# Side-chain changes in a minibinder against a putative pyridoxamine 5'-phosphate oxidase

The target was a putative pyridoxamine 5'-phosphate oxidase from Micrococcaceae.

Target sequence: MRALTPEVLEFVSQPNPAVMATVAPDGRPVTVQIIYLVEDAGHILLSIAAGNSRGGRLGHLSTDGRTSITVLGREDWTKAVTIQGTAVEFFEDQNLAVIDAMTSHYFGGQYAKRAPRTTVRVRIEDWTAEIDNSDTFRANPRPEDQTVA

Starting binder sequence: PGFLQMSRADQFARLYEVWDENGGDADAVFEFLDSIEFGDEDSPLAFMLMQMVGFIRDHPDEVRRIAEAR

All structures and binding effects were computed rather than measured, and may be mistaken.

## Helix 3 and its surroundings

The first step was P44S, and its predicted outcome was a large loss of affinity relative to the starting design, which remained the baseline. In the binder's helix 3, Pro44 had rested against the target's Gln33, Ile34 and Ile35. The serine variant could not be placed reliably on the target, perhaps because it lacked the rigid, nonpolar ring that suited the two isoleucines.

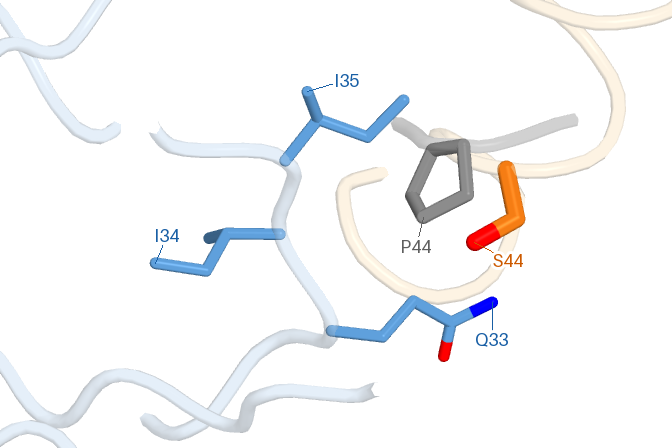
P44S laid onto the earlier pose, with the old side chain gray, the new one orange, and target Gln33, Ile34 and Ile35 blue. Each close-up shows one of several predicted models, with close polar atoms joined by dashes; the discussion ignores those that don't recur across predictions.

For binding to the target, M50D was predicted to be beneficial, and the variant became the baseline. Like methionine, this helix 3 aspartate lay against target Tyr111 and Lys113, but it also hydrogen-bonded to Tyr111. Binder Gln51 gained hydrogen bonds to the target backbone at Gln110 and Ala112. The shorter side chain may have let the helix settle against this loop, outweighing packing lost at target Met102 and Phe107.

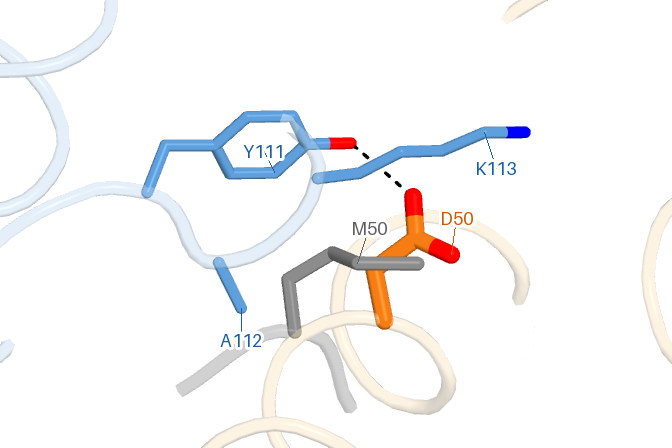
M50D with target Tyr111, Ala112 and Lys113.

The Q5E+R57Q change hurt predicted binding and was dropped. Binder loop position 5 had no lasting target contact in either form, while the binder's Arg57, in helix 3, had only grazed target Ala112, a touch glutamine lost. These contacts scarcely explained the result.

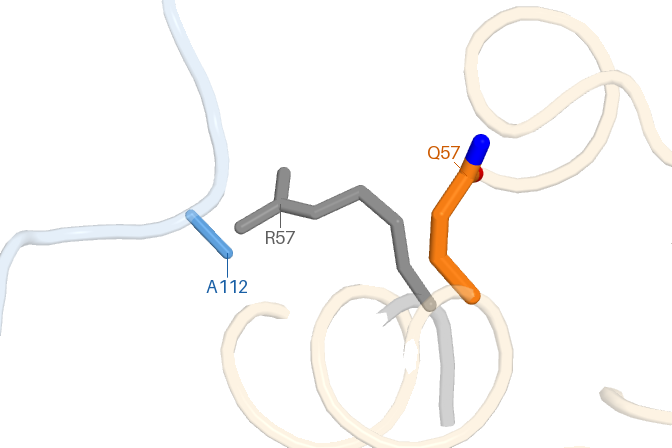
R57Q with target Ala112.

The next step, F38G+A46Y, greatly helped predicted binding, and both changes were carried forward. Neither Gly38 in the binder's loop nor Tyr46 in helix 3 touched the target steadily. Elsewhere, binder Glu41 gained packing with target Ala49 and a salt bridge to Lys113, and binder Met48 regained target Phe107, while Asp50 and Qln51 of the same helix gave up some contacts. The benefit may have been indirect and could not be assigned to either change.

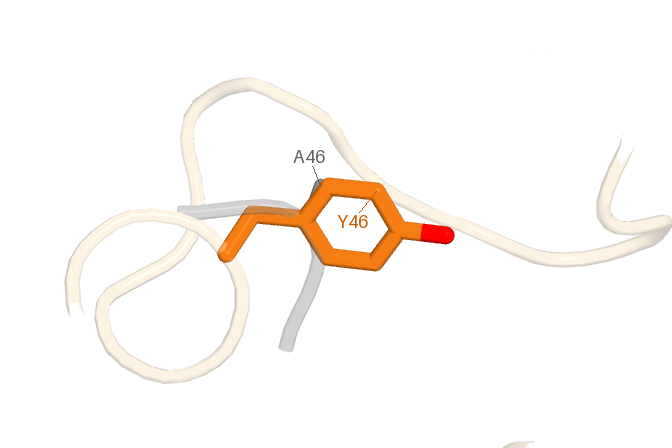
A46Y, with no target residue near enough to draw.

## The acidic loop and its flanking helices

Owing to D34Q+E41Y, the modelled complex weakened greatly, and the baseline stood. Binder Asp34, in helix 2, and Glu41, in the loop, had each formed a salt bridge with target Lys113. Glutamine only brushed that lysine and tyrosine found no steady partner, so losing both acids beside a positive charge was a plausible cause.

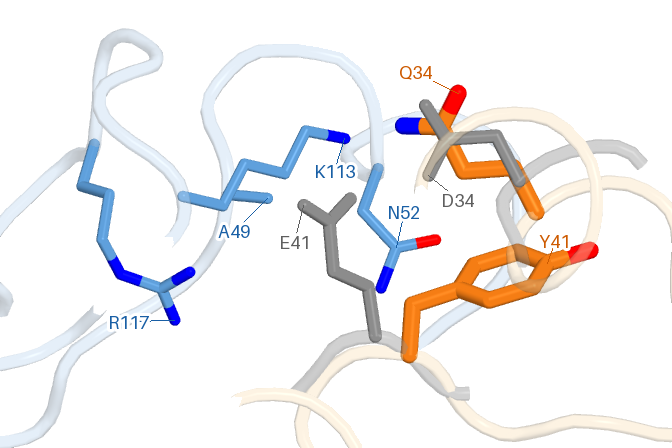
D34Q+E41Y with target Ala49, Asn52, Lys113 and Arg117.

In models of the complex, the D42F+F47L variant bound far less favorably than the baseline. The binder's loop residue Asp42 had made a salt bridge with target Arg117 and hydrogen bonds with target Ala49, Asn52 and Arg57. Phenylalanine instead lay among target residues including Met20, Leu46 and Leu61, and the pose shifted. Leu47 in helix 3 kept much of Phe47's packing, which suggested, without proving, that the lost polar network mattered more.

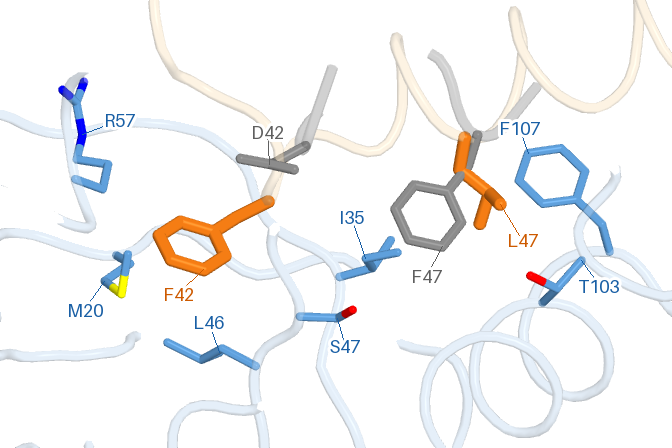
D42F+F47L with target Met20, Ile35, Leu46, Ser47, Arg57, Thr103 and Phe107.

## Along the face of helix 3

For D50V, the predicted outcome was essentially unchanged affinity, and aspartate was kept. In this baseline, binder Asp50 hydrogen-bonded to the target backbone at Ala112 and Lys113; valine simply packed against those residues and Tyr111. The earlier advantage over methionine may therefore have reflected compactness more than charge.

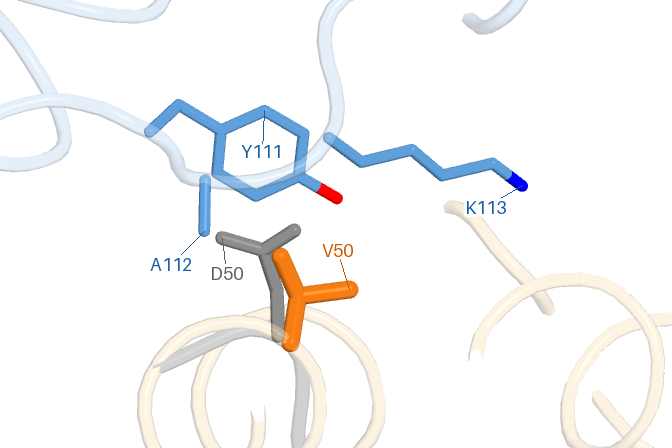
D50V with target Tyr111, Ala112 and Lys113.

For predicted binding, R57Y was detrimental and was not retained. Tyrosine lost the faint contact between the binder's Arg57 and target Ala112. This single change showed that the arginine was favored, although the contacts did not reveal why; longer-range electrostatics or helix stability might have contributed.

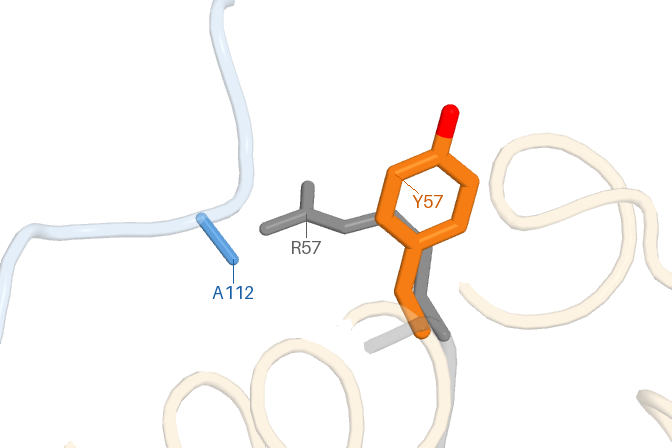
R57Y with target Ala112.

The P44Q+F47Y change severely hurt predicted binding and was discarded. Binder Gln44 made a backbone hydrogen bond with target Gln33 but no longer reached Ile35. Binder Tyr47 preserved the aromatic packing and added hydrogen bonds to target Arg117 and the Ser47 backbone. The extra bonds apparently could not repay the loss of proline, the cost of burying a hydroxyl, or both.

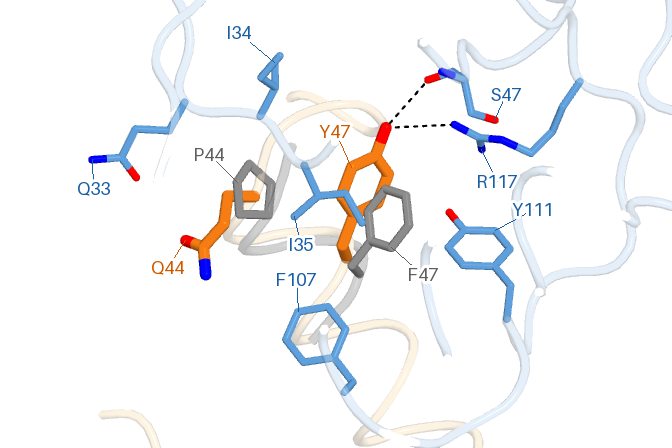
P44Q+F47Y with target Gln33, Ile34, Ile35, Ser47, Phe107, Tyr111 and Arg117.

## The polar rim and the hydrophobic patch

The following step, E41D+R57Q, was computed to hurt binding, leaving the baseline in place. The binder's shorter Asp41 kept its charge but lost the salt bridge to target Lys113. Because the binder's Arg57 was also replaced, the shortened acid could not be singled out.

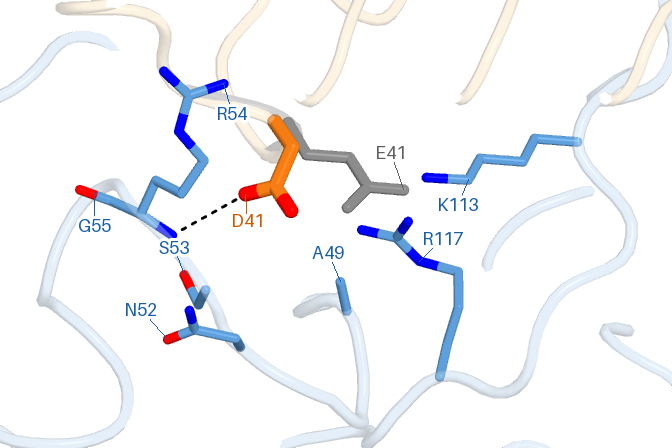
E41D with nearby target residues, including Ala49, Asn52, Lys113 and Arg117.

Owing to F47R+Q51V, the complex was expected to weaken, and neither change was kept. Binder Phe47 had occupied a hydrophobic patch formed by target Ile35, Ile99, Phe107 and Tyr111. Arginine lost Ile99 and brought a positive charge close to target Arg117. Valine, further along helix 3, gave up Gln51's hydrogen bond to the target's Gln110 backbone and its packing against Thr103 and Phe107. Either change could have been costly.

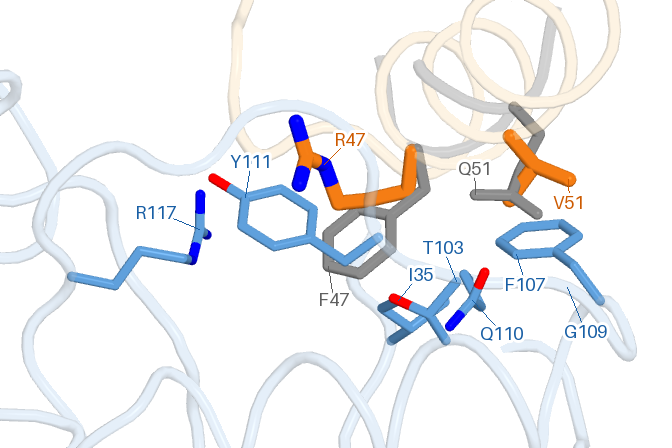
F47R+Q51V with target Ile35, Thr103, Phe107, Gly109, Gln110, Tyr111 and Arg117.

In the modelled complex, the E41A variant bound about as favorably as the baseline, which was retained. Alanine lost the salt bridge to target Lys113 but touched target Asn52, to which binder Asp40 gained a hydrogen bond. Glu41 thus seemed dispensable, and the cost of D34Q+E41Y more likely involved losing Asp34, losing both acids together, or adding a bulky tyrosine.

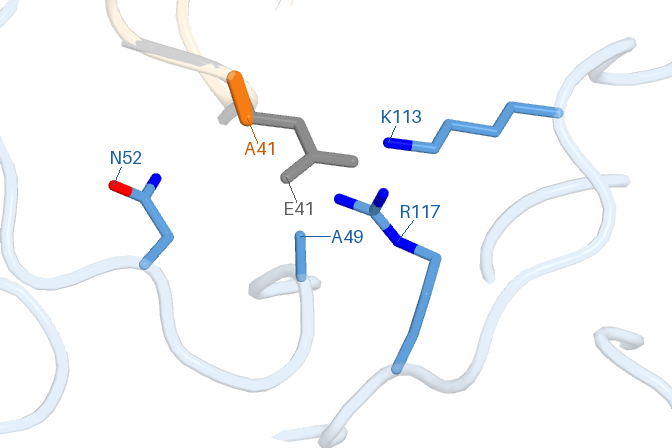
E41A with target Ala49, Asn52, Lys113 and Arg117.

For D42T+F47P, the prediction was a large loss of affinity, and the baseline held. No dependable binding arrangement emerged. Threonine could not reproduce the salt bridge from binder Asp42 to target Arg117, while proline removed an aromatic ring and may have distorted helix 3.

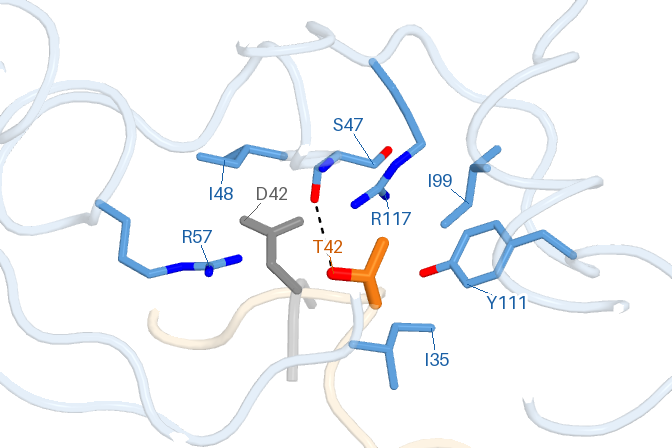
D42T with target Ile35, Ser47, Ile48, Arg57, Ile99, Tyr111 and Arg117.

## The binder loop and helix 4

For binding to the target, G39L+V63A was computed to be beneficial, and both changes entered the baseline. Unlike glycine, binder Leu39 hydrogen-bonded through its backbone to target Arg54, and binder Asp40 gained a hydrogen bond to target Asn52. Replacing a flexible glycine may have steadied the loop. Position 63 in helix 4 had no steady target contact before or after, though a contribution could not be excluded.

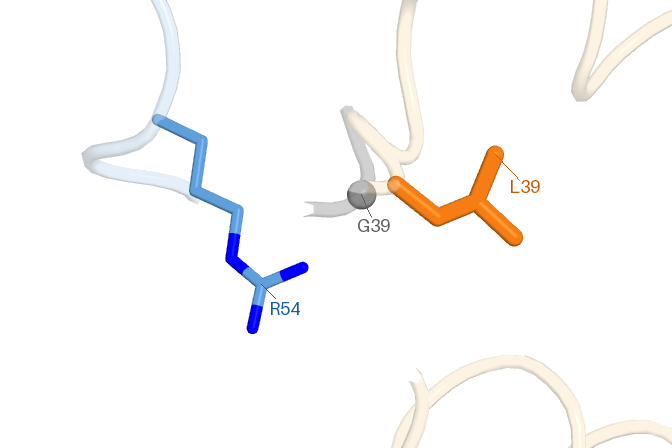
G39L with target Arg54.

The D40W+R57H change hurt predicted binding and was set aside. Binder Asp40 had formed a salt bridge with the target's Arg57 and a hydrogen bond with Asn52; tryptophan exchanged both for packing against target Val32. Histidine also displaced the binder's own Arg57, so the cost may have been shared.

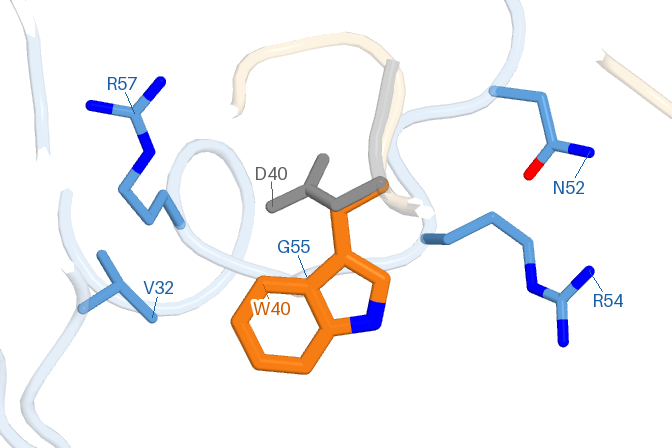
D40W with target Val32, Asn52, Arg54, Gly55 and Arg57.

Another step, R65A, left predicted binding about the same and was not adopted. Consistent with this, neither residue at this helix 4 position engaged the target steadily.

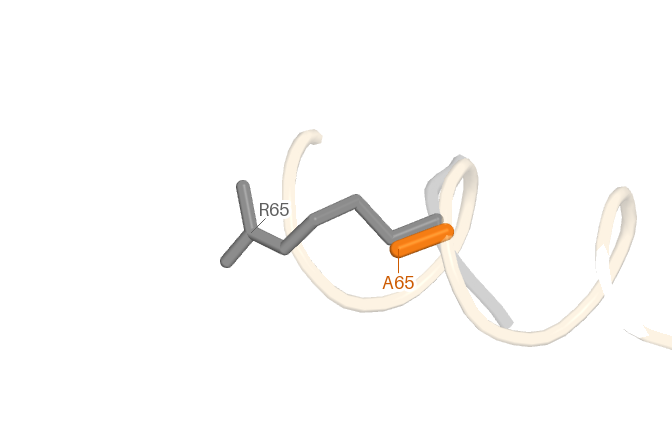
R65A, with no target residue near enough to draw.

## What the target favored

The best design overall carried F38G+G39L+A46Y+M50D+V63A and was predicted to bind far better than the start, with a confidently modelled interface.

Final binder sequence: PGFLQMSRADQFARLYEVWDENGGDADAVFEFLDSIEGLDEDSPLYFMLDQMVGFIRDHPDEARRIAEAR

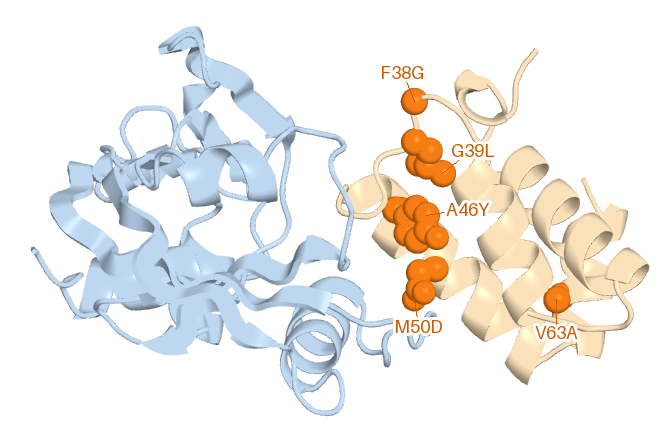
The final complex, with the target pale blue, the binder pale orange, and side chains that differ from the start as orange spheres.

The predictions favored a nonpolar center on the binder: Pro44 against target Gln33 to Ile35, Phe47 in the hydrophobic patch, and Met48 against target Phe107. Around it they favored acids at binder positions 34, 40 and 42, paired respectively with target Lys113, Arg57 and Arg117. Of these positions, only 44 was changed in isolation.

Along the target loop from Gln110 to Lys113, the preferred binder had Phe30, a compact aspartate or valine at 50, and a hydrogen-bonding glutamine at 51. Its Tyr46, introduced with Gly38, packed against and hydrogen-bonded to target Lys113 in the final model. Leu39 and Ala63 were likewise favored as a pair, while binder positions 41 and 65 tolerated alanine.

The predictions argued against replacing the binder's Pro44 or, despite its slight contact, its Arg57. Less directly, paired changes argued against bulky aromatics at binder positions 40 to 42, neutralizing both acids near target Lys113, and placing a positive charge or proline at binder position 47.